Designing a nanobody against a Spirosoma response regulator domain

This site on the response regulatory domain-containing protein from Spirosoma poses a problem of mixed chemistry. Its helices and loops present tryptophan, leucine, isoleucine and alanine among amides and charged groups, and a binder must cover the greasy parts without stranding the polar ones away from water.

Target sequence: MKSDNKWVALLDEDQDDFMILQQGINTWAPNLELHWFKSFTQFEQLLQTDMNLPSSIVLNGISPTGSEIDWIKRFKLDSRLAKIPIIILTEEYWEAQNQLYRAAGVFDYQPKPVSQSDLKHFIGRISDSITI

Starting nanobody: QVQLQESGGGLVQAGGSLRLSCATSTHLSNLALVAWFRQAPGKEREFVAVLSLELDLSDYANSVKNRFTISRDNAKNTVYLQMNSLKPEDTAVYYCAAELKDRRKSSTSPGDNWGQGTQVTVSS

Structure prediction before any mutation:
């Protein structure tokens, strides 16, 4: 039942974020599948099926505390998920958070794209997380 | 809303040490992180150090690595910046900033909670 294509999990409550990111993937990384999860619970339910693991995880705004640190800790403690690159999208960039996320092994942390060039850049970062 | 108050600044000779304190109006368990920034005259505010209170993990700007150490005292609701081997280039106003854990239930943005600053002057 698994696609031959690599796929990216988007954990984000905002459907507009999903629509924008899907457009970017269709344009600049059409071989990647994007799967949207509104909550960590929804993502965990998928992990209990026989579906392949995602090649990358994008987190945005689904933490109950407003910080993605709790989810990073949970992913790093789970042996199935610990090696999957994590990308954090944020509403507001803060260098202190960037330093911590990178120290915690997060692949990338950046603001939500607001232009086509921002979006192209972000899709490139997703592709980088998957390829080496 | 959290209130932050820096202290411990002053005048010190190059090679000396200072310890800055950032006292918070809330238990440190309510915070996600505390960070130190500094601003020299005519320059932009720059990152110095950060402590994740959730991961118990710290990081530093390259210019201060191995000289500065961030730490905490939960009983006093205080975060510290130990500054050793100080250089004239470290002269600046030092600010602490914090992020609340539950900012989704709060109207504050990351980095909205800043102290007033404390002056550090390192003489050559």
């Amino acid at each position: 039942m698994k696609s031959d294509n690599k796929w990216v999990a988007l954990l984000d409550e905002d459907q507009d974020d999903f629509m924008i990111l899907q457009q970017g993937i269709n344009t600049w990384a059409p071989n990647l599948e994007l799967h949207w999860f509104k909550s960590f619970t929804q993502f965990e339910q998928l992990l209990q099926t026989d579906m392949n693991l995602p090649s990358s995880i994008v987190l945005n705004g689904i933490s109950p505390t407003g910080s993605e640190i709790d989810w990073i800790k949970r992913f790093k403690l789970d042996s199935r998920l610990a090696k999957i690159p994590i990308i954090i999208l944020t509403e507001e960039y803060w260098e202190a958070q960037n330093q911590l996320y990178r120290a915690a092994g997060v692949f990338d942390y950046q603001p939500k794209p607001v232009s086509q060039s921002d979006l192209k850049h972000f899709i490139g970062r997703i592709s980088d997380s998957i390829t080496i | 809303q959290v209130q932050l108050q820096e202290s411990g600044g002053g005048l010190v000779q190059a090679g000396g040490s200072l310890r800055l304190s950032c006292a918070t109006s809330t238990h440190l368990s309510n915070l996600a992180l505390v960070a130190w920034f500094r601003q020299a005259p005519g320059k932009e505010r720059e990152f110095v150090a950060v402590l994740s209170l959730e991961l118990d993990l710290s990081d530093y700007a390259n210019s201060v690595k191995n000289r500065f150490t961030i730490s905490r005292d939960n009983a006093k609701n205080t975060v510290y910046l130990q500054m050793n081997s100080l250089k004239p280039e470290d002269t600046a106003v030092y600010y602490c900033a914090a992020e609340l854990k539950d900012r989704r239930k709060s109207s504050t943005s990351p980095g909205d909670n800043w102290g007033q600053g404390t002056q550090v002057t390192v003489s050559s």

The structures are computed, and every binding outcome rests on an assessment of those modelled interfaces rather than on measurement. Numbering is sequential along each chain, not by an antibody scheme. Every change is made in the binder, starting from the best design so far, called the incumbent.

1. Arginine 103 in CDR3 makes a backbone-to-backbone hydrogen bond with target Thr65. Would changing arginine 103 to tryptophan disrupt binding? Prediction: No, it enhances binding, and this variant becomes the incumbent. The ring only grazes target Gly66 and Gln97, but binder Arg104 gains a salt bridge to target Glu68 and binder Pro110 meets target Gln97. The benefit may come indirectly, through a resettled loop.

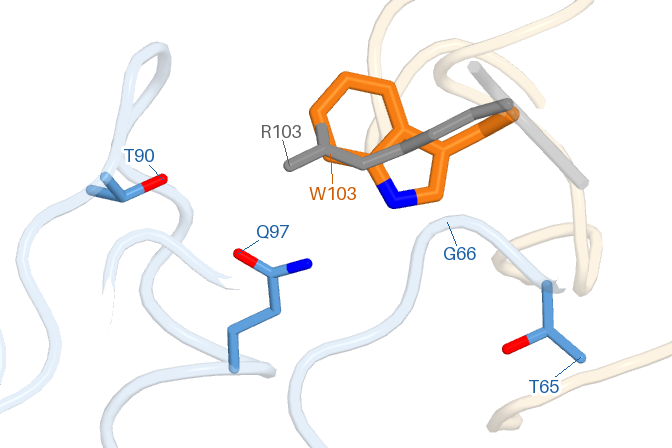
Arginine 103 to tryptophan near target Thr65, Gly66 and Gln97, with the old side chain gray, the new one orange and target residues blue. Dashes in these pictures mark polar contacts in a single prediction; the text counts only contacts that most of the models share.

2. Aspartate 59 in CDR2 touches target Ala103, while arginine 104 bonds to target Glu68 and the Gly66 backbone. Does changing aspartate 59 to asparagine and arginine 104 to lysine reduce affinity? Prediction: No, affinity seems to increase, and both changes carry forward. Binder Asn59 hydrogen-bonds to the side chain and backbone of target Gln99, and the lysine to the backbone of target Ser63. An amide can donate hydrogen bonds where a carboxylate cannot, which may help, though either change could be responsible.

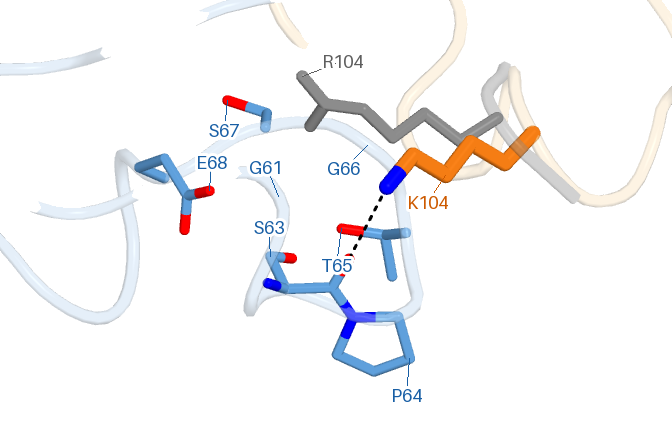
Arginine 104 to lysine near target Ser63, Gly66 and Glu68.

3. In CDR2, valine 50 rests on target Gln99 and Leu100, and leucine 57 on target Leu100, Ala103 and Ala104. Would you keep or drop a variant changing valine 50 to tyrosine and leucine 57 to isoleucine? Prediction: Drop it; binding suffers badly. No reliable bound arrangement emerges. The ring may be too bulky, but its effect is not isolated.

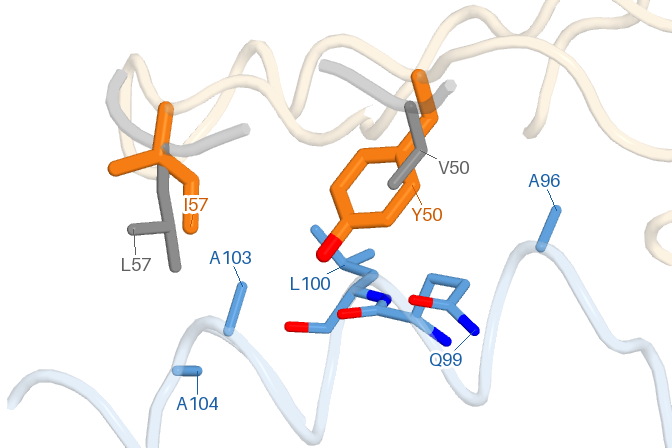
Valine 50 to tyrosine and leucine 57 to isoleucine, with target Gln99, Leu100 and Ala103.

4. Leucine 55 touches target Ile69 and Lys73, and tryptophan 103 now contacts target Gly66 and Glu92. Would changing leucine 55 to tryptophan and tryptophan 103 to serine hurt binding? Prediction: No, likely no real effect, so the incumbent stays. The new ring also reaches target Ile72, Lys76 and Ala104, while the serine finds no lasting partner. A gain and a loss may cancel.

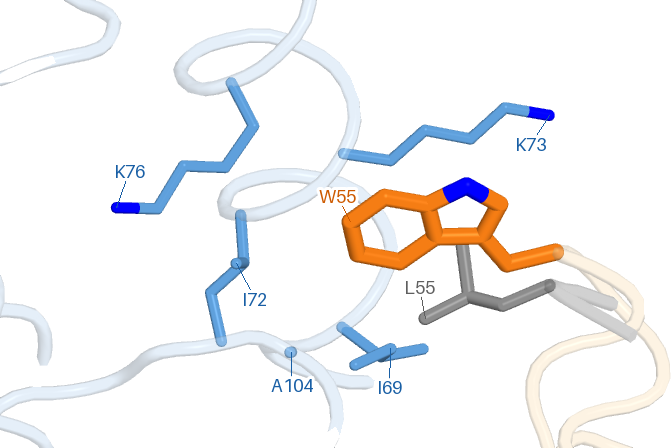
Leucine 55 to tryptophan among target Ile69, Ile72, Lys73 and Lys76.

5. Leucine 57 covers target Leu100, Ala103 and Ala104; aspartate 102 brushes target Thr65. Would changing leucine 57 to histidine and aspartate 102 to serine disrupt binding? Prediction: Yes, severely. The histidine only skims target Leu100, and the serine target Gly66. A polar ring probably suits the greasy patch poorly, although the serine may contribute.

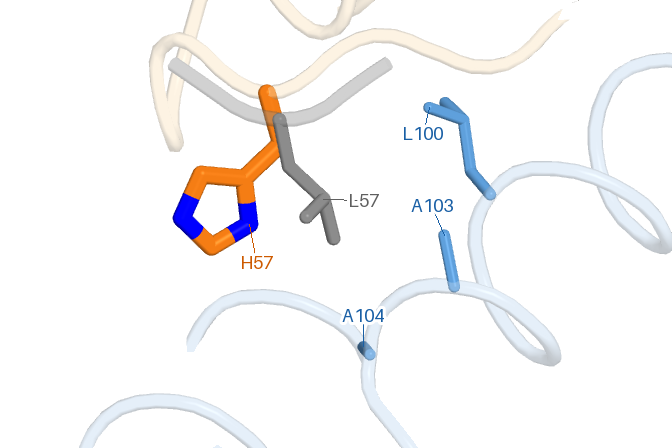
Leucine 57 to histidine beside target Leu100, Ala103 and Ala104.

6. Valine 50 and leucine 57 both lean on target Leu100. Does changing valine 50 to proline and leucine 57 to valine reduce affinity? Prediction: Yes, affinity seems to fall sharply. The complex cannot be placed with confidence. Proline may distort the binder's strand, and valine has less reach than leucine.

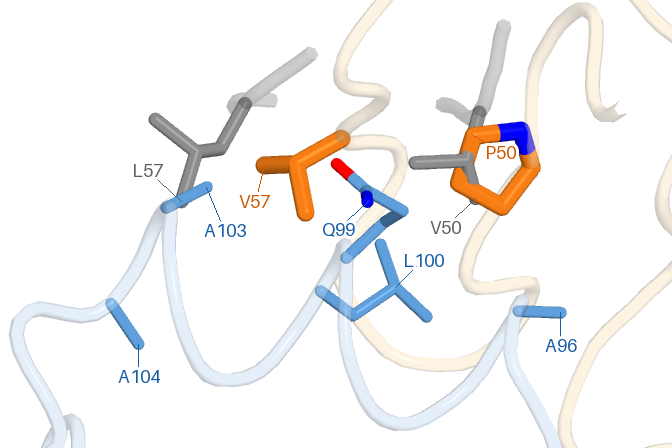
Valine 50 to proline and leucine 57 to valine, with target Gln99, Leu100 and Ala103.

7. Valine 50 sits against target Gln99 and Leu100. Would you keep or drop the single change of valine 50 to leucine? Prediction: Drop it; binding suffers greatly. There is no dependable structure to inspect, but such a loss from a similarly greasy residue suggests strict limits on size or shape.

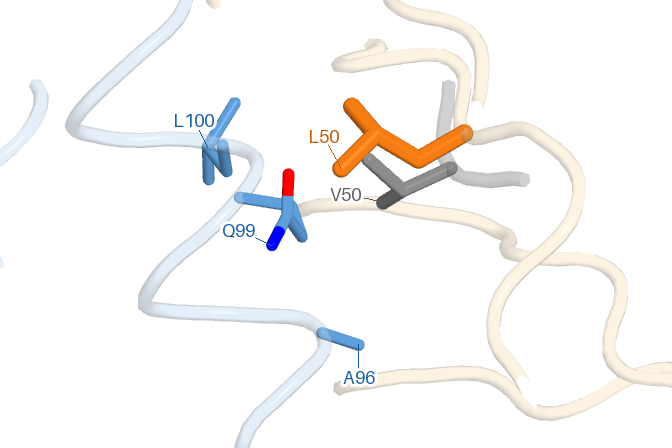
Valine 50 to leucine, with target Ala96, Gln99 and Leu100.

8. Threonine 108 in CDR3 has no consistent target contact. Would changing threonine 108 to glycine hurt how the binder sticks? Prediction: No, likely no real effect, and the change is not kept. The glycine just grazes target Glu92, and the threonine side chain appears dispensable.

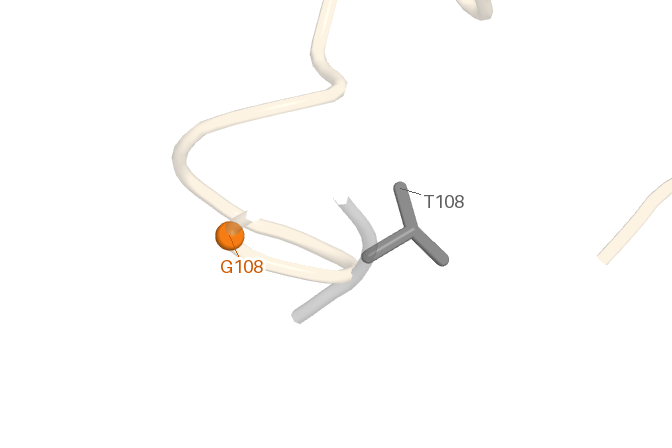
Threonine 108 to glycine, with the old binder laid onto the new pose and no target residue close enough to draw.

9. Alanine 35 lightly touches target Ala96. Would changing alanine 35 to aspartate disrupt binding? Prediction: Yes, binding is badly disrupted. The aspartate presses on target Ala96, and binder framework residue Phe37 loses target Trp94 and Ala96. Burying a charge in these nonpolar surroundings is the likely cost.

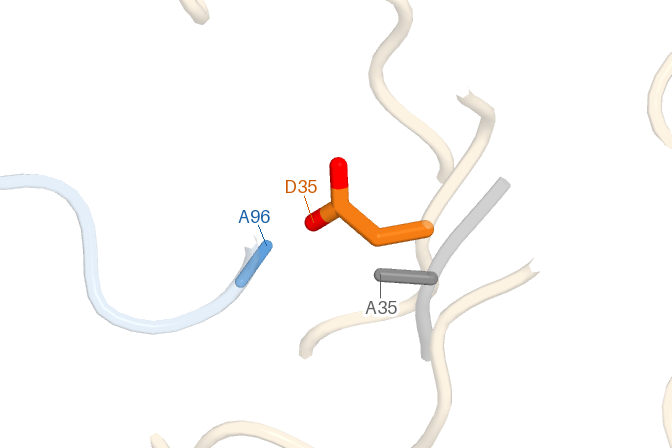
Alanine 35 to aspartate beside target Ala96.

10. Aspartate 102 and glycine 111 make glancing contact with target Thr65 and Trp94, respectively. Does changing aspartate 102 to tyrosine and glycine 111 to tyrosine reduce affinity? Prediction: Yes, affinity seems to decrease. The rings settle against those same partners and new hydrogen bonds reach the target backbone, while binder Pro110 loses target Gln97. These mostly richer contacts do not explain the decline.

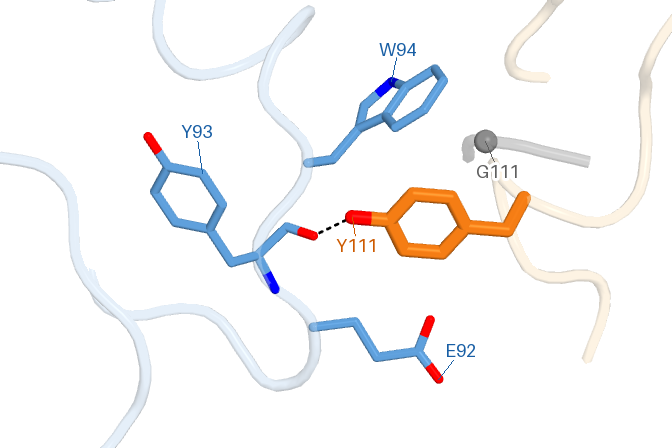
Glycine 111 to tyrosine near target Glu92, Tyr93 and Trp94.

11. Leucine 57 lies on target Leu100, Ala103 and Ala104, and asparagine 59 hydrogen-bonds to target Gln99. Would you keep or drop a variant changing leucine 57 to isoleucine and asparagine 59 to aspartate? Prediction: Drop it; binding suffers. The isoleucine retains the same partners, but the aspartate loses target Gln99. That points to the missing amide without proving it.

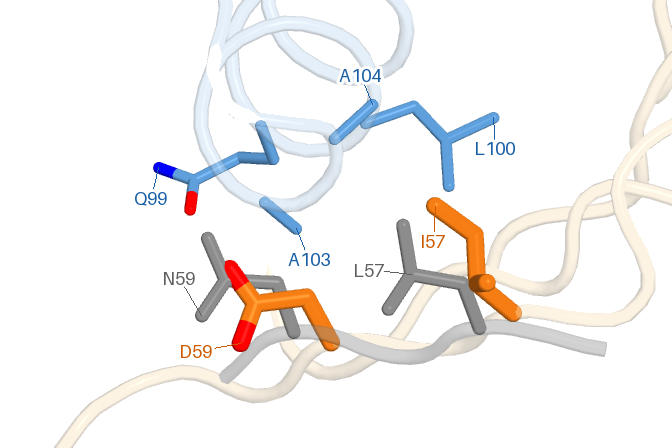
Leucine 57 to isoleucine and asparagine 59 to aspartate near target Gln99, Leu100 and Ala103.

12. Leucine 33 in CDR1 spans target Trp94 and Leu100, and glutamate 99 hydrogen-bonds to target Gln97. Would changing leucine 33 to isoleucine and glutamate 99 to isoleucine hurt binding? Prediction: Yes, it is expected to hurt. Binder Ile33 keeps only target Leu100, while binder Ile99 touches target Trp94 but has no polar group for the hydrogen bond. Either loss could matter.

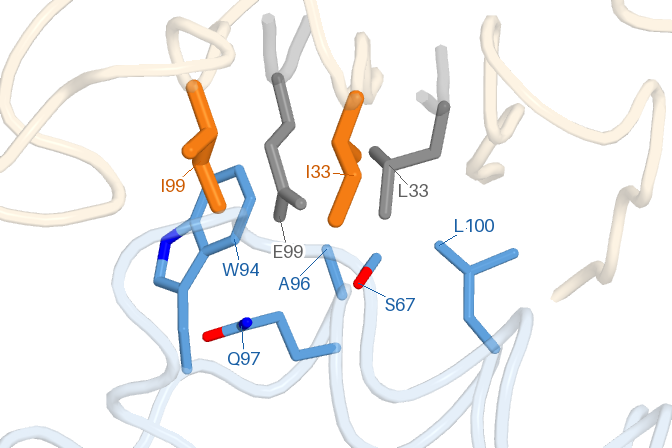
Leucine 33 to isoleucine and glutamate 99 to isoleucine near target Trp94, Gln97 and Leu100.

13. Proline 110 nestles against target Glu92, Trp94 and Gln97. Would changing proline 110 to glutamine disrupt binding? Prediction: Yes, binding is weakened. The glutamine merely brushes these residues, and hydrogen bonds from binder Glu99 and Ser109 disappear. The rigid ring probably both fills space and positions its neighbors.

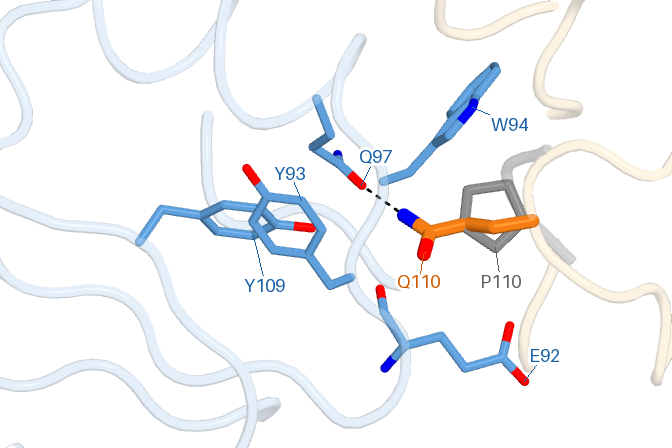
Proline 110 to glutamine near target Glu92, Trp94 and Gln97.

14. Alanine 97 abuts target Trp94. Does changing alanine 97 to threonine reduce affinity? Prediction: Yes, affinity seems to drop. The threonine still touches target Trp94, but binder Phe37 no longer does, suggesting that the branched side chain crowds the fit.

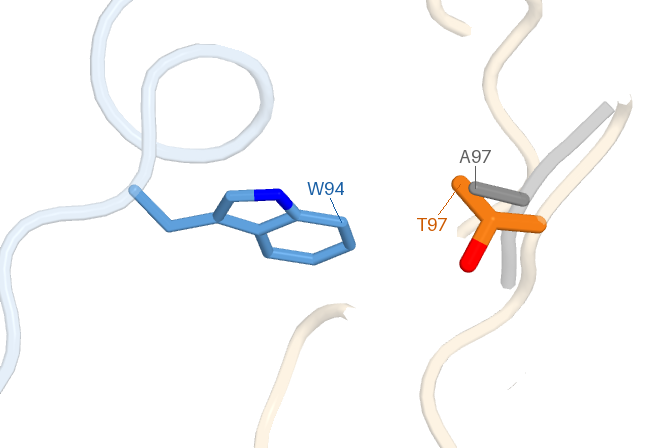
Alanine 97 to threonine beside target Trp94.

15. Glutamate 54 forms a salt bridge with target Lys73 but lies near the like charge of target Asp70; glycine 111 skims target Trp94. Would you keep or drop a variant changing glutamate 54 to serine and glycine 111 to arginine? Prediction: Either way; binding hardly shifts, and the incumbent stays. The serine gives up both attraction and repulsion. The arginine contacts target Glu92 and Trp94, while binder Ser109 loses its hydrogen bond, so the trades may balance.

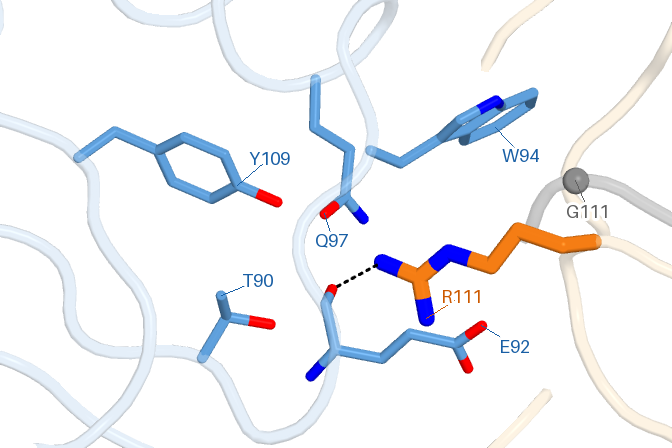
Glycine 111 to arginine near target Glu92 and Trp94.

16. Leucine 55 touches target Ile69 and Lys73, and lysine 104 contacts target Ser63 and Gly66. Would changing leucine 55 to valine and lysine 104 to arginine hurt how the binder sticks? Prediction: No, it should actually help, and this variant becomes the incumbent. The valine keeps only target Ile69, and the arginine has no stable partner. However, binder Ala32, Phe37 and Glu54 gain contacts with target Thr65, Glu95 and Gly66, respectively, so the pair may let the binder seat differently.

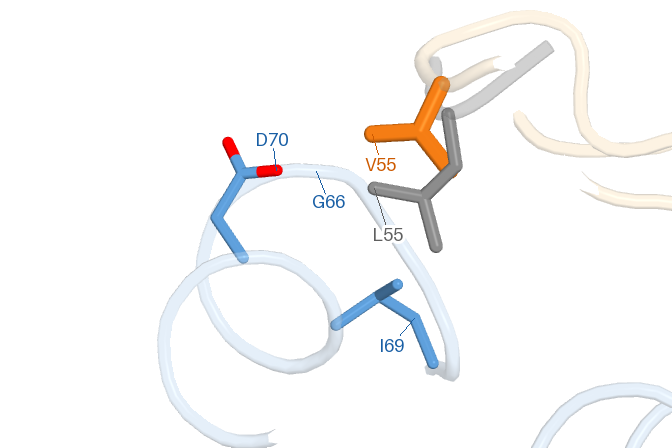
Leucine 55 to valine near target Gly66, Ile69 and Asp70, with the old binder laid onto the new pose.

17. Leucine 57 now bridges target Ile69, Leu100 and Ala103. Would changing leucine 57 to alanine disrupt binding? Prediction: Yes, binding is weakened. Only a faint contact with target Leu100 remains, presumably because a methyl group is too short to cover the patch.

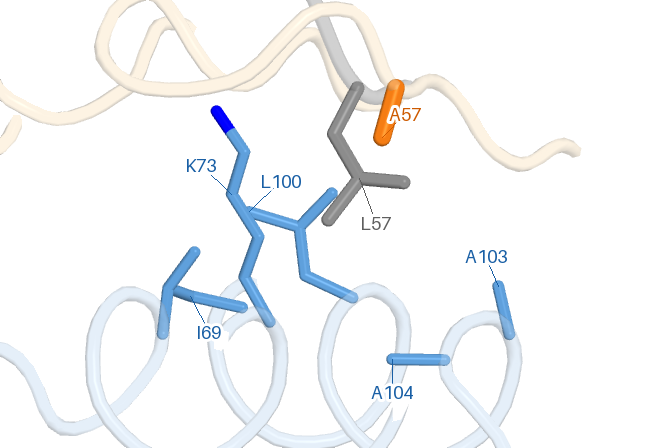
Leucine 57 to alanine near target Ile69, Leu100 and Ala103.

18. Valine 55 rests on target Ile69, and asparagine 59 bonds to target Gln99. Does changing valine 55 to phenylalanine and asparagine 59 to aspartate reduce affinity? Prediction: Yes, affinity seems to decrease steeply. The ring adds target Asp70 and Lys73, but the aspartate loses target Gln99, and the contacts gained in variant 16 vanish. The lost amide and altered seating may both contribute.

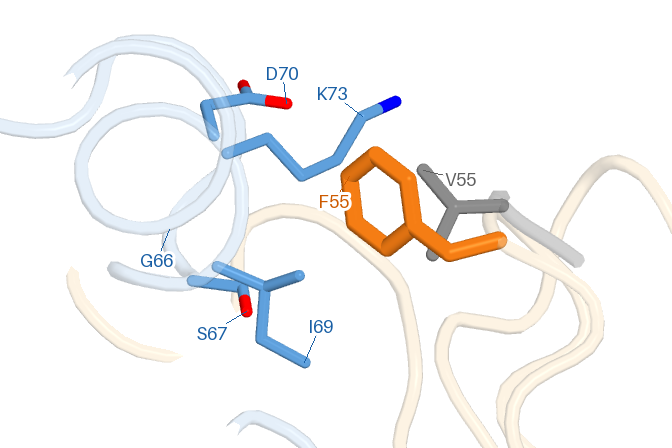
Valine 55 to phenylalanine near target Ile69, Asp70 and Lys73.

The best design overall is variant 16, predicted to bind far better than the start, with a confidently modelled interface. It carries leucine 55 to valine, aspartate 59 to asparagine and arginine 103 to tryptophan; position 104 is back to arginine.

Final sequence: QVQLQESGGGLVQAGGSLRLSCATSTHLSNLALVAWFRQAPGKEREFVAVLSLEVDLSNYANSVKNRFTISRDNAKNTVYLQMNSLKPEDTAVYYCAAELKDWRKSSTSPGDNWGQGTQVTVSS

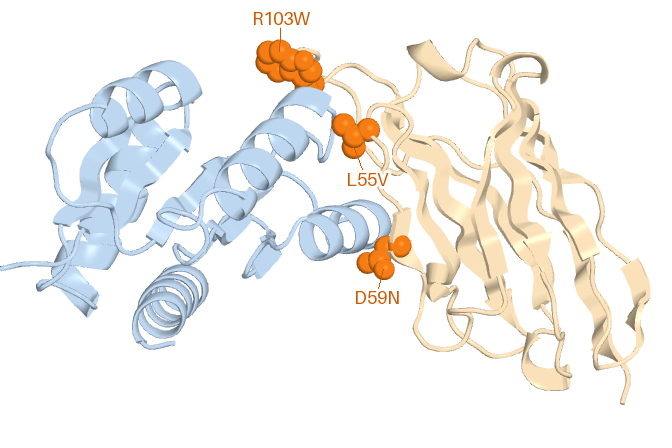
The whole final complex, with the target pale blue, the binder pale orange and side chains that differ from the start as orange spheres.

The predictions favor a close nonpolar fit around target Trp94 and Leu100. Binder Leu33, Phe37, Ala97 and Pro110 surround the tryptophan, while binder Leu33, Val50, Ser52 and Leu57 cover the leucine. Single changes support small residues at binder positions 35 and 97, valine at 50, the reach of leucine at 57, proline at 110 and tryptophan over arginine at 103.

Around that core, they favor polar partners: binder Asn59 for target Gln99, binder Glu99 for target Gln97, and alongside them a compact valine at binder position 55, though this evidence comes from paired changes. They argue against aspartate at binder position 35 and probably 59, extra bulk at 50 or 97, and trimming 57 to alanine. More contacts alone do not ensure better predicted binding.